User: Which surface of the target does this nanobody cover?

Target, the Peptidase M15A C-terminal domain-containing protein: MHYTEARWSGKWPNFTPKEIACKCCGEIVVDEEGMDALQRLRDMWGEPLVINSGHRCFRHNKEVGGVAHSQHLTLAFDVRMPKERHEAFIKLARKCGFRGIGHWDYENFVHLDMGPEREW

Starting nanobody: QVQLQESGGGLVQAGGSLRLSCAASGSVSSIYLAGWYRQAPGKEREFVAAIFWNGKTYYADSVKGRFTISRDNAKNTVYLQMNSLKPEDTAVYYCAVQTAADRKKSYWGQGTQVTVSS

Folding the sequences together gives this model.
Amino acid sequence: MHYTEARWSGKWPNFTPKEIACKCCGEIVVDEEGMDALQRLRDMWGEPLVINSGHRCFRHNKEVGGVAHSQHLTLAFDVRMPKERHEAFIKLARKCGFRGIGHWDYENFVHLDMGPEREW
Amino acid sequence: QVQLQESGGGLVQAGGSLRLSCAASGSVSSIYLAGWYRQAPGKEREFVAAIFWNGKTYYADSVKGRFTISRDNAKNTVYLQMNSLKPEDTAVYYCAVQTAADRKKSYWGQGTQVTVSS
């Protein structure tokens, strides 16, 4: 699926392709279900979300120690979120459709993806 | 600009009901999303319910089946019907809206206290 600026901004006005692009090479992989869930989460959270990491290309994923089946190889979101807000945020993220949620060992972000239901 | 006024809070016994109202004034014909949020003392504000422009609703698991969000476009008012209230529902309840004209901005009310006694 190719995205014009108009189609992107019409569907996901609070985010840009650059925010979800691989930080090492700029590669963009779009999962519409995941982007819809992210926009819904932003809408219902009511505050801006800062995306620390979105898509990771294969090389970048290996460099940062990601596993071979990381959801970042398609699209996942590491969202800046202080630990004290994790519980409220992840409850809402589940309502928005996210199934993979990593937060337990993280102090300042939450991992969200549309993969298998799991929490860590 | 949009101004929001919540009303309908108060003291109620467990098992009782309350209906919160959120009256919007200003440019409200283009409301994209309206929601209810709550904050108990010493806790983070949490999501309760939302209704989108197309009528789709969402509820926190803790209130699903007991609370119903609705809107009356003629009155520019959003409601939260709260049934089967529990002491853990005690909180200040806030209404929030986003307009279609600027989905990046949320307007918030000042809050209305709901207290549920056992």
């Amino acid at each position: 699926m190719h995205y014009t600026e108009a189609r992107w901004s019409g569907k996901w006005p609070n985010f840009t392709p650059k925010e979800i692009a691989c930080k090492c090479c700029g590669e963009i992989v779009v999962d519409e279900e995941g982007m819809d869930a992210l926009q819904r989460l932003r809408d219902m959270w009511g505050e801006p979300l800062v995306i620390n990491s979105g898509h990771r290309c294969f090389r970048h994923n290996k460099e940062v120690g990601g596993v071979a089946h990381s959801q970042h190889l398609t699209l996942a979101f590491d969202v800046r979120m202080p630990k004290e807000r994790h519980e409220a945020f992840i409850k809402l993220a589940r309502k928005c459709g996210f199934r993979g949620i990593g937060h337990w060992d993280y102090e300042n972000f939450v991992h969200l993806d549309m993969g298998p239901e799991r929490e860590w | 600009q949009v101004q929001l006024q919540e009303s309908g809070g108060g003291l109620v016994q467990a098992g009782g009901s309350l209906r919160l109202s959120c009256a919007a004034s200003g440019s409200v014909s283009s409301i994209y999303l309206a929601g209810w949020y709550r904050q108990a003392p010493g806790k983070e504000r949490e999501f309760v319910a939302a209704i989108f422009w197309n009528g789709k609703t969402y509820y926190a698991d803790s209130v699903k089946g007991r609370f119903t969000i609705s809107r009356d476009n003629a009155k520019n008012t959003v409601y939260l019907q709260m049934n089967s209230l529990k002491p853990e529902d005690t909180a200040v309840y806030y209404c929030a809206v986003q307009t279609a004209a600027d989905r990046k901005k949320s307007y918030w009310g000042q809050g209305t206290q709901v207290t549920v006694s056992s």

Expert: It covers the target's helix carrying R40, R42, D43 and M44, the following loop at G46 and E47, and nearby P13, R85, L92 and K95. Both CDRs and framework make contacts, and numbering is sequential along each chain. All structures and binding outcomes here are predicted, not measured.

User: Does the F52L/Y58Q mutant lose affinity?

Expert: Yes, a large loss is predicted. In CDR2, F52 packs against target D43 and M44, while Y58 touches M44 and hydrogen-bonds to R40. With both rings gone, no reliable pose emerges, and neither mutation can be blamed alone.

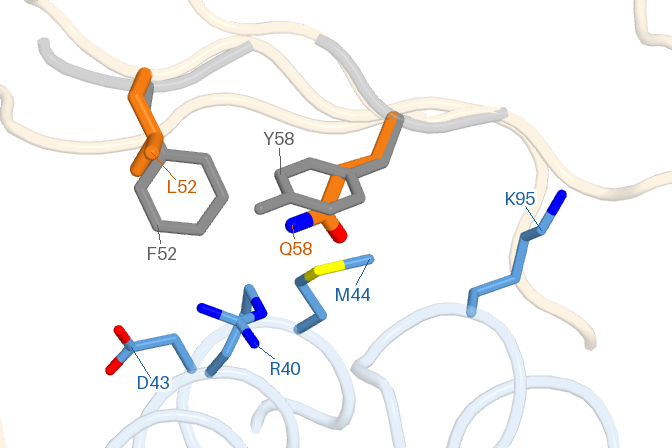
F52L/Y58Q overlaid on the earlier pose near target R40, D43 and M44, with old side chains gray, new ones orange and target residues blue. Only one of the repeated predictions is pictured each time, with dashes for its possible hydrogen bonds; the text follows the consensus of the predictions, so the two can differ.

User: What's the likely effect of S106H?

Expert: Likely a large gain in binding. This CDR3 serine hydrogen-bonds to the backbone of target G46. Histidine bonds to the D43 backbone instead and rests against both residues, while binder Q98 switches from D43's backbone to its side chain. A ring that both packs and bonds seems to suit this helix end. The mutant becomes the working design.

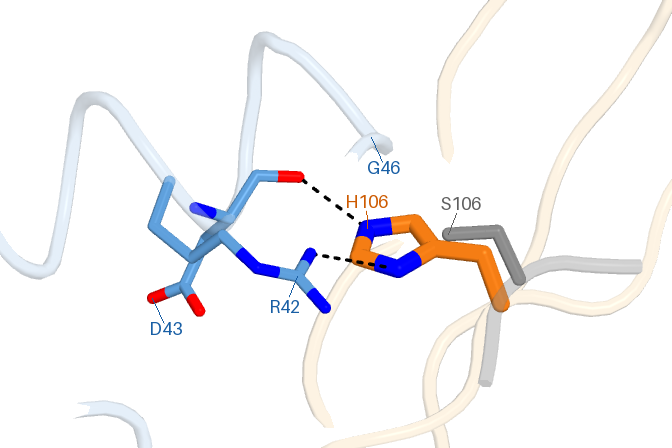
S106H beside target R42, D43 and G46.

User: If we make K104R, do we lose affinity?

Expert: No, predicted affinity is kept. Either residue bonds to target R42 through its own backbone, which may explain why the side chain matters little. The working design keeps lysine.

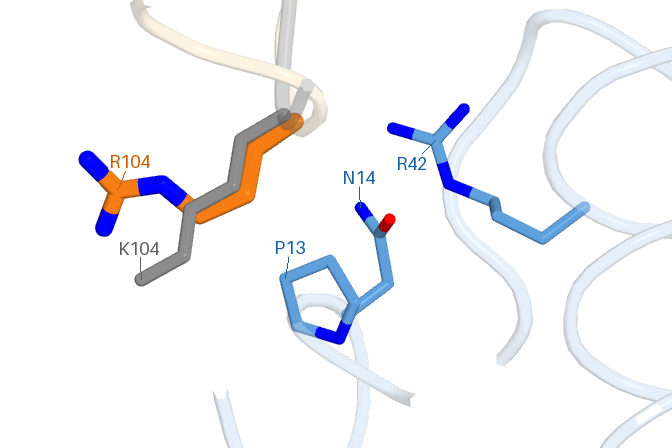
K104R near target P13, N14 and R42.

User: Will Y58T let the binder engage the target more strongly?

Expert: No, far less strongly in the prediction. Tyrosine lies against target M44, whereas the mutant has no dependable pose. Threonine is probably too short to cover the methionine.

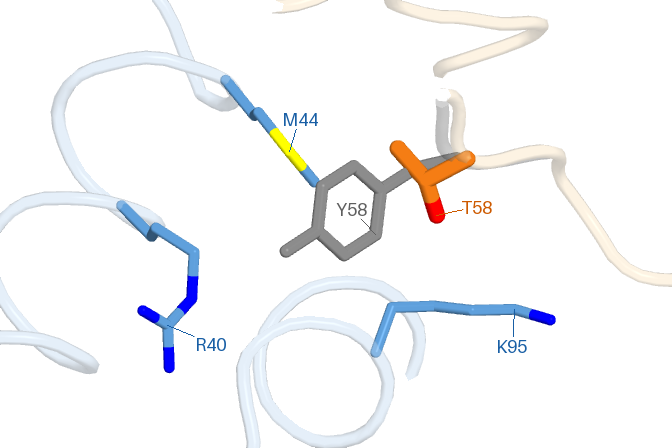
Y58T overlaid on the earlier pose near target R40, M44 and K95.

User: Does H106I cost affinity?

Expert: Yes, a loss is predicted. Isoleucine still touches target G46 but gives up histidine's packing and hydrogen bond at D43, and binder Q98 returns to the D43 backbone. Hydrophobic bulk alone appears insufficient.

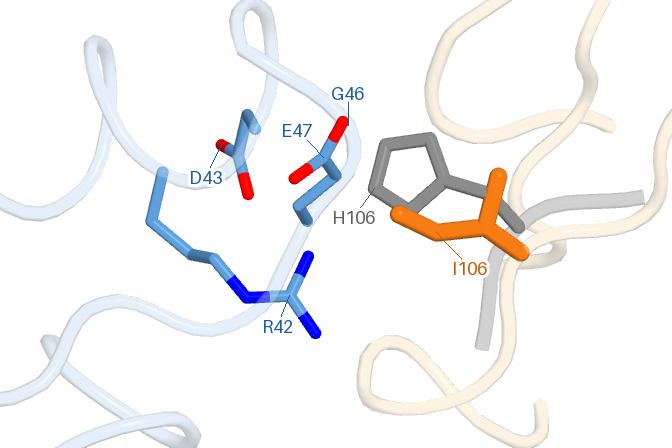
H106I beside target R42, D43, G46 and E47.

User: What should we expect from L33G/Y58D?

Expert: Likely a large loss in binding. CDR1's L33 packs against target D43 and M44, and binder Y58 against M44. Glycine and aspartate remove much of that nonpolar cover, which may be why no convincing pose forms, though their effects cannot be separated.

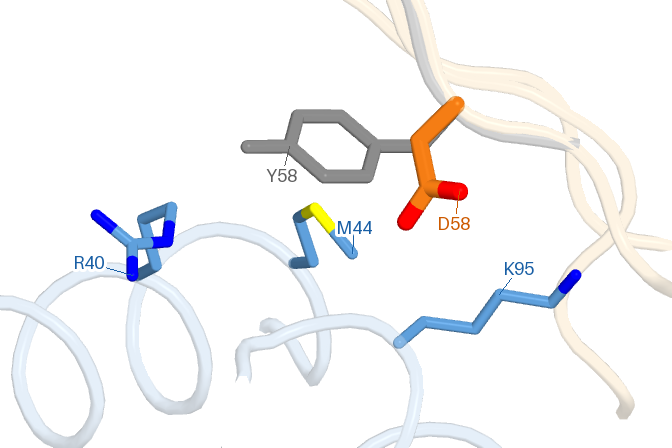
Y58D, from L33G/Y58D, overlaid on the earlier pose near target R40, M44 and K95.

User: If we make L33F, does affinity fall?

Expert: No, it is predicted to rise. Phenylalanine meets the same target residues, D43 and M44, plausibly with a broader face. Binder Y32 gains a hydrogen bond to target D43, and binder Y58 reaches target K95. Binder R103 trades its D43 salt bridge for a bond to the target's G10 backbone. L33F joins the working design.

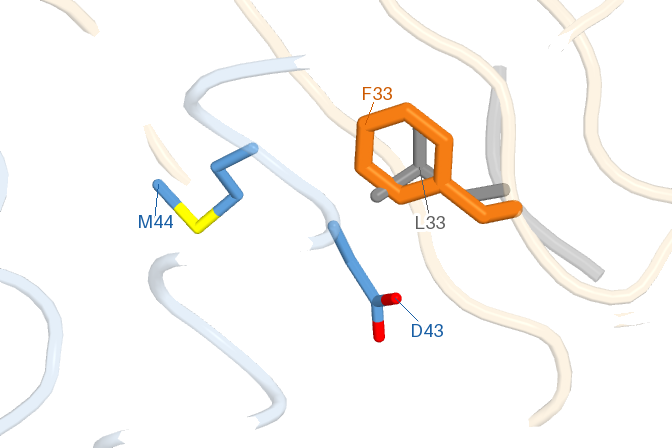
L33F against target D43 and M44.

User: Will Q98K/K104R tighten binding?

Expert: Yes, tighter binding is predicted. In CDR3, Q98 hydrogen-bonds to target D43. Lysine forms a salt bridge there and bonds to target N14, despite lying near the positive R42. Binder R104 keeps lysine's contacts with target P13 and N14 but loses the backbone bond to R42. The new charge pair is a plausible cause, since K104R was neutral earlier, but Q98K is untested alone. Both are carried forward.

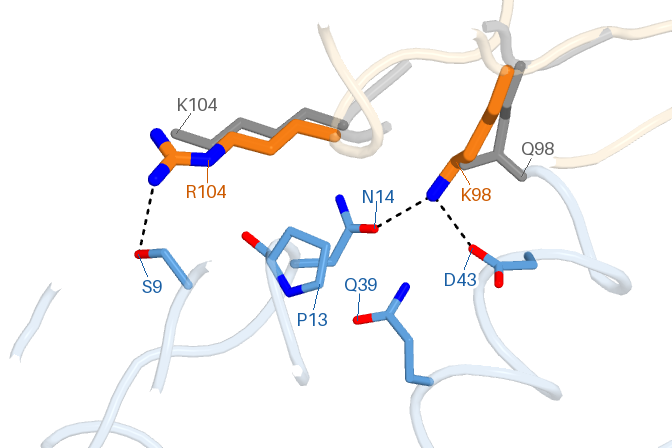
Q98K/K104R near target P13, N14 and D43.

User: Does the Y58S/R103D mutant lose affinity?

Expert: Yes, heavily, according to the prediction, and its pose is uncertain. Binder Y58 packs against target M44 and K95, while R103 touches target P13 and bonds to the G10 backbone. Serine removes a ring and aspartate reverses a charge, so either could contribute.

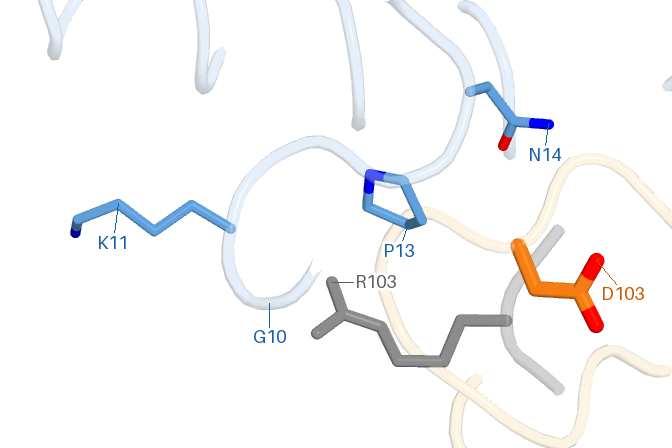
R103D, from Y58S/R103D, overlaid on the earlier pose near target G10, K11, P13 and N14.

User: What's the likely effect of Y58L?

Expert: Likely a loss in binding. Leucine keeps the contact with target M44 but misses K95, and binder K56 now lies near the like-charged target R40. Tyrosine's ring seems better able to span the site.

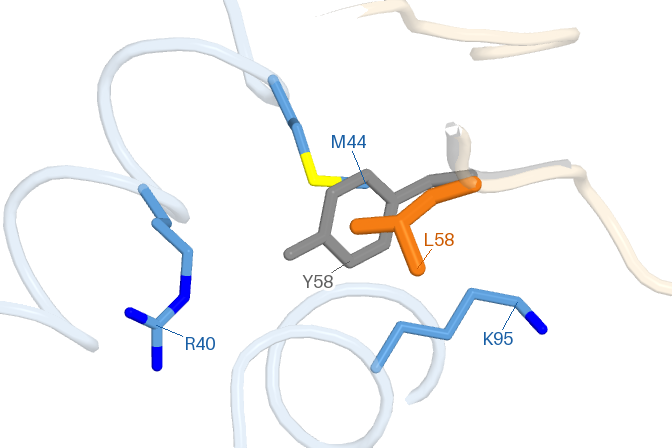
Y58L near target R40, M44 and K95.

User: If we make H106F, do we lose affinity?

Expert: Yes, predicted affinity falls. Both rings pack against target R42, D43 and G46, but only histidine hydrogen-bonds to R42 and the D43 backbone. Together with H106I, this suggests that its polar nitrogens matter.

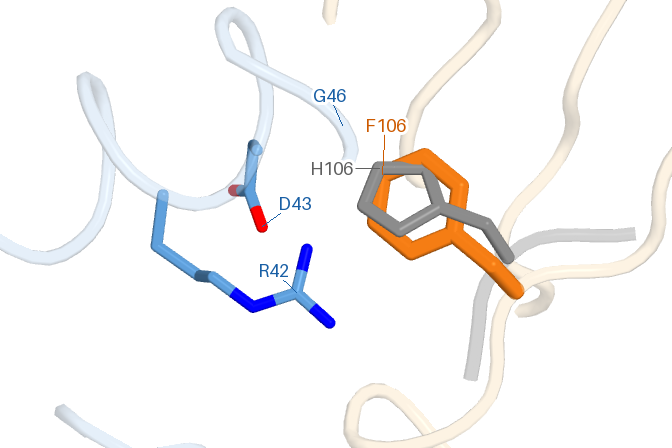
H106F beside target R42, D43 and G46.

User: Will A50Y let the binder engage more strongly?

Expert: No, much weaker binding is predicted. This CDR2 alanine only grazes target M44, and tyrosine yields no trustworthy pose. The likely trouble is crowding, since other binder rings already surround M44.

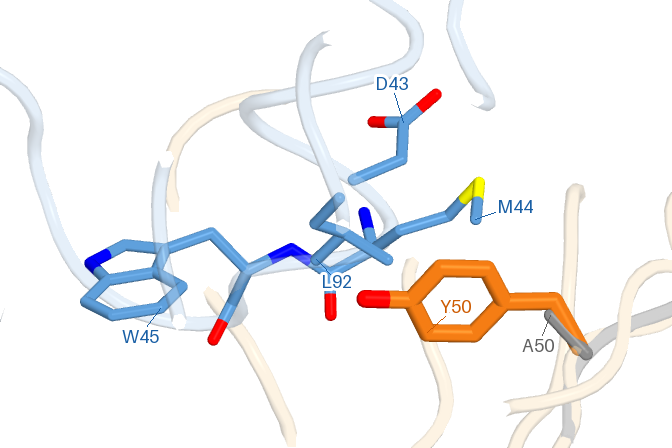
A50Y overlaid on the earlier pose near target D43, M44, W45 and L92.

User: Does F33Y/R104F weaken binding?

Expert: Yes, a steep drop is predicted, with no settled pose. Binder F33 rests on target D43 and M44, and R104 contacts target P13 and N14. The added hydroxyl may fit poorly, or losing the flexible, charged arginine may hurt. The pair cannot tell us which.

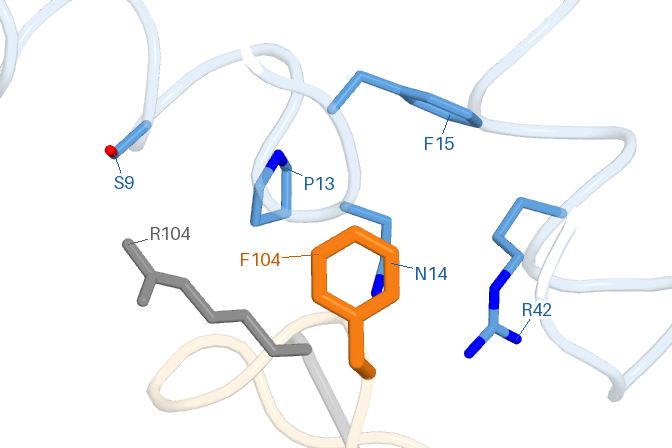
R104F, from F33Y/R104F, overlaid on the earlier pose near target P13, N14 and R42.

User: What is N54D likely to do?

Expert: Likely no real change in binding. Neither residue makes a lasting target contact from this CDR2 position, so the new charge presumably finds no partner. The working design keeps asparagine.

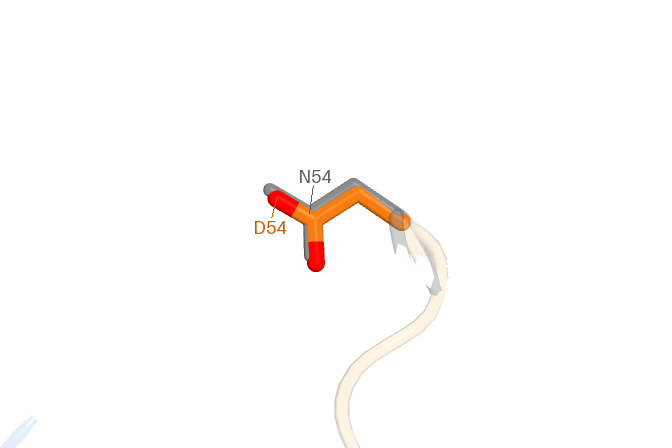
N54D, with no target residue close enough to draw.

User: If we make F52Y, do we give up affinity?

Expert: No, predicted affinity holds. Tyrosine adds a hydrogen bond to target D43 but loses phenylalanine's packing on R40 and M44. Binder A50 now packs against M44, while binder R103 leaves target P13. These changes appear to cancel, and phenylalanine stays.

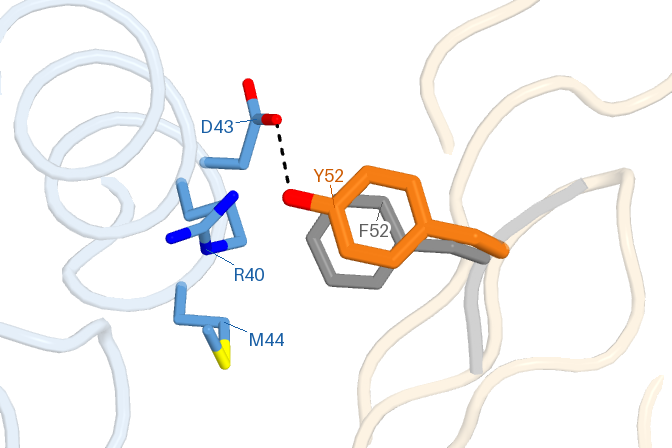
F52Y near target R40, D43 and M44.

User: Will Y58K make the binder hold on more strongly?

Expert: No, less strongly, by prediction. Lysine still touches target M44 but replaces the packing on K95 with a bond to its backbone. A flexible chain is apparently a poor substitute for the ring, so tyrosine stays.

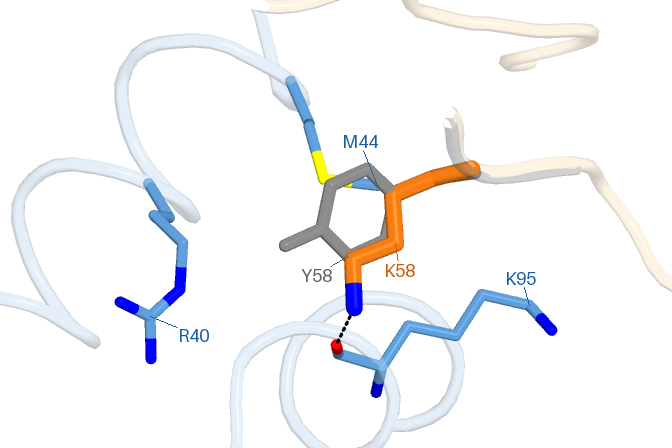
Y58K near target R40, M44 and K95.

User: Which design comes out best overall?

Expert: L33F/Q98K/K104R/S106H, which has a confidently modelled interface and is predicted to bind far better than the start.

Its sequence is: QVQLQESGGGLVQAGGSLRLSCAASGSVSSIYFAGWYRQAPGKEREFVAAIFWNGKTYYADSVKGRFTISRDNAKNTVYLQMNSLKPEDTAVYYCAVKTAADRRKHYWGQGTQVTVSS

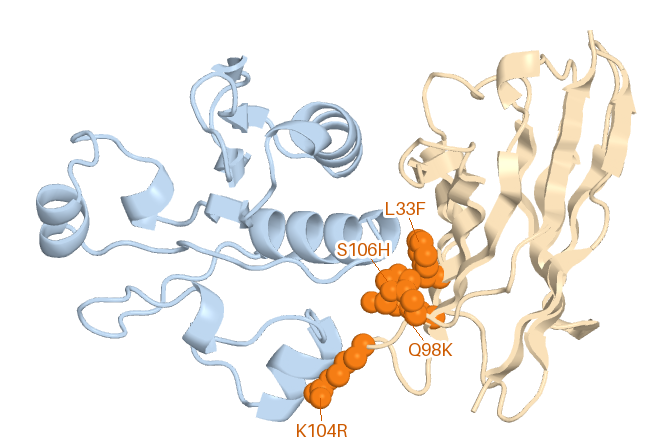
The final complex, with the target pale blue, the binder pale orange and side chains that differ from the start as orange spheres.

User: What does this target want from a binder?

Expert: The predictions favor aromatic cover around target D43 and M44: phenylalanine at binder position 33, phenylalanine or tyrosine at 52, and tyrosine at 58, reaching to target K95. At the helix end they favor histidine at 106 for its packing and hydrogen bonds. Lysine at 98, paired with target D43, is favored alongside arginine at 104.

The framework also contributes, though no mutation tests it. Binder Y37 and F47 meet target M44, and binder E44 and D61 form salt bridges with target R85 and K95.

The predictions argue against bulk at binder position 50, purely hydrophobic side chains at 106, and replacing Y58, especially with a short polar residue.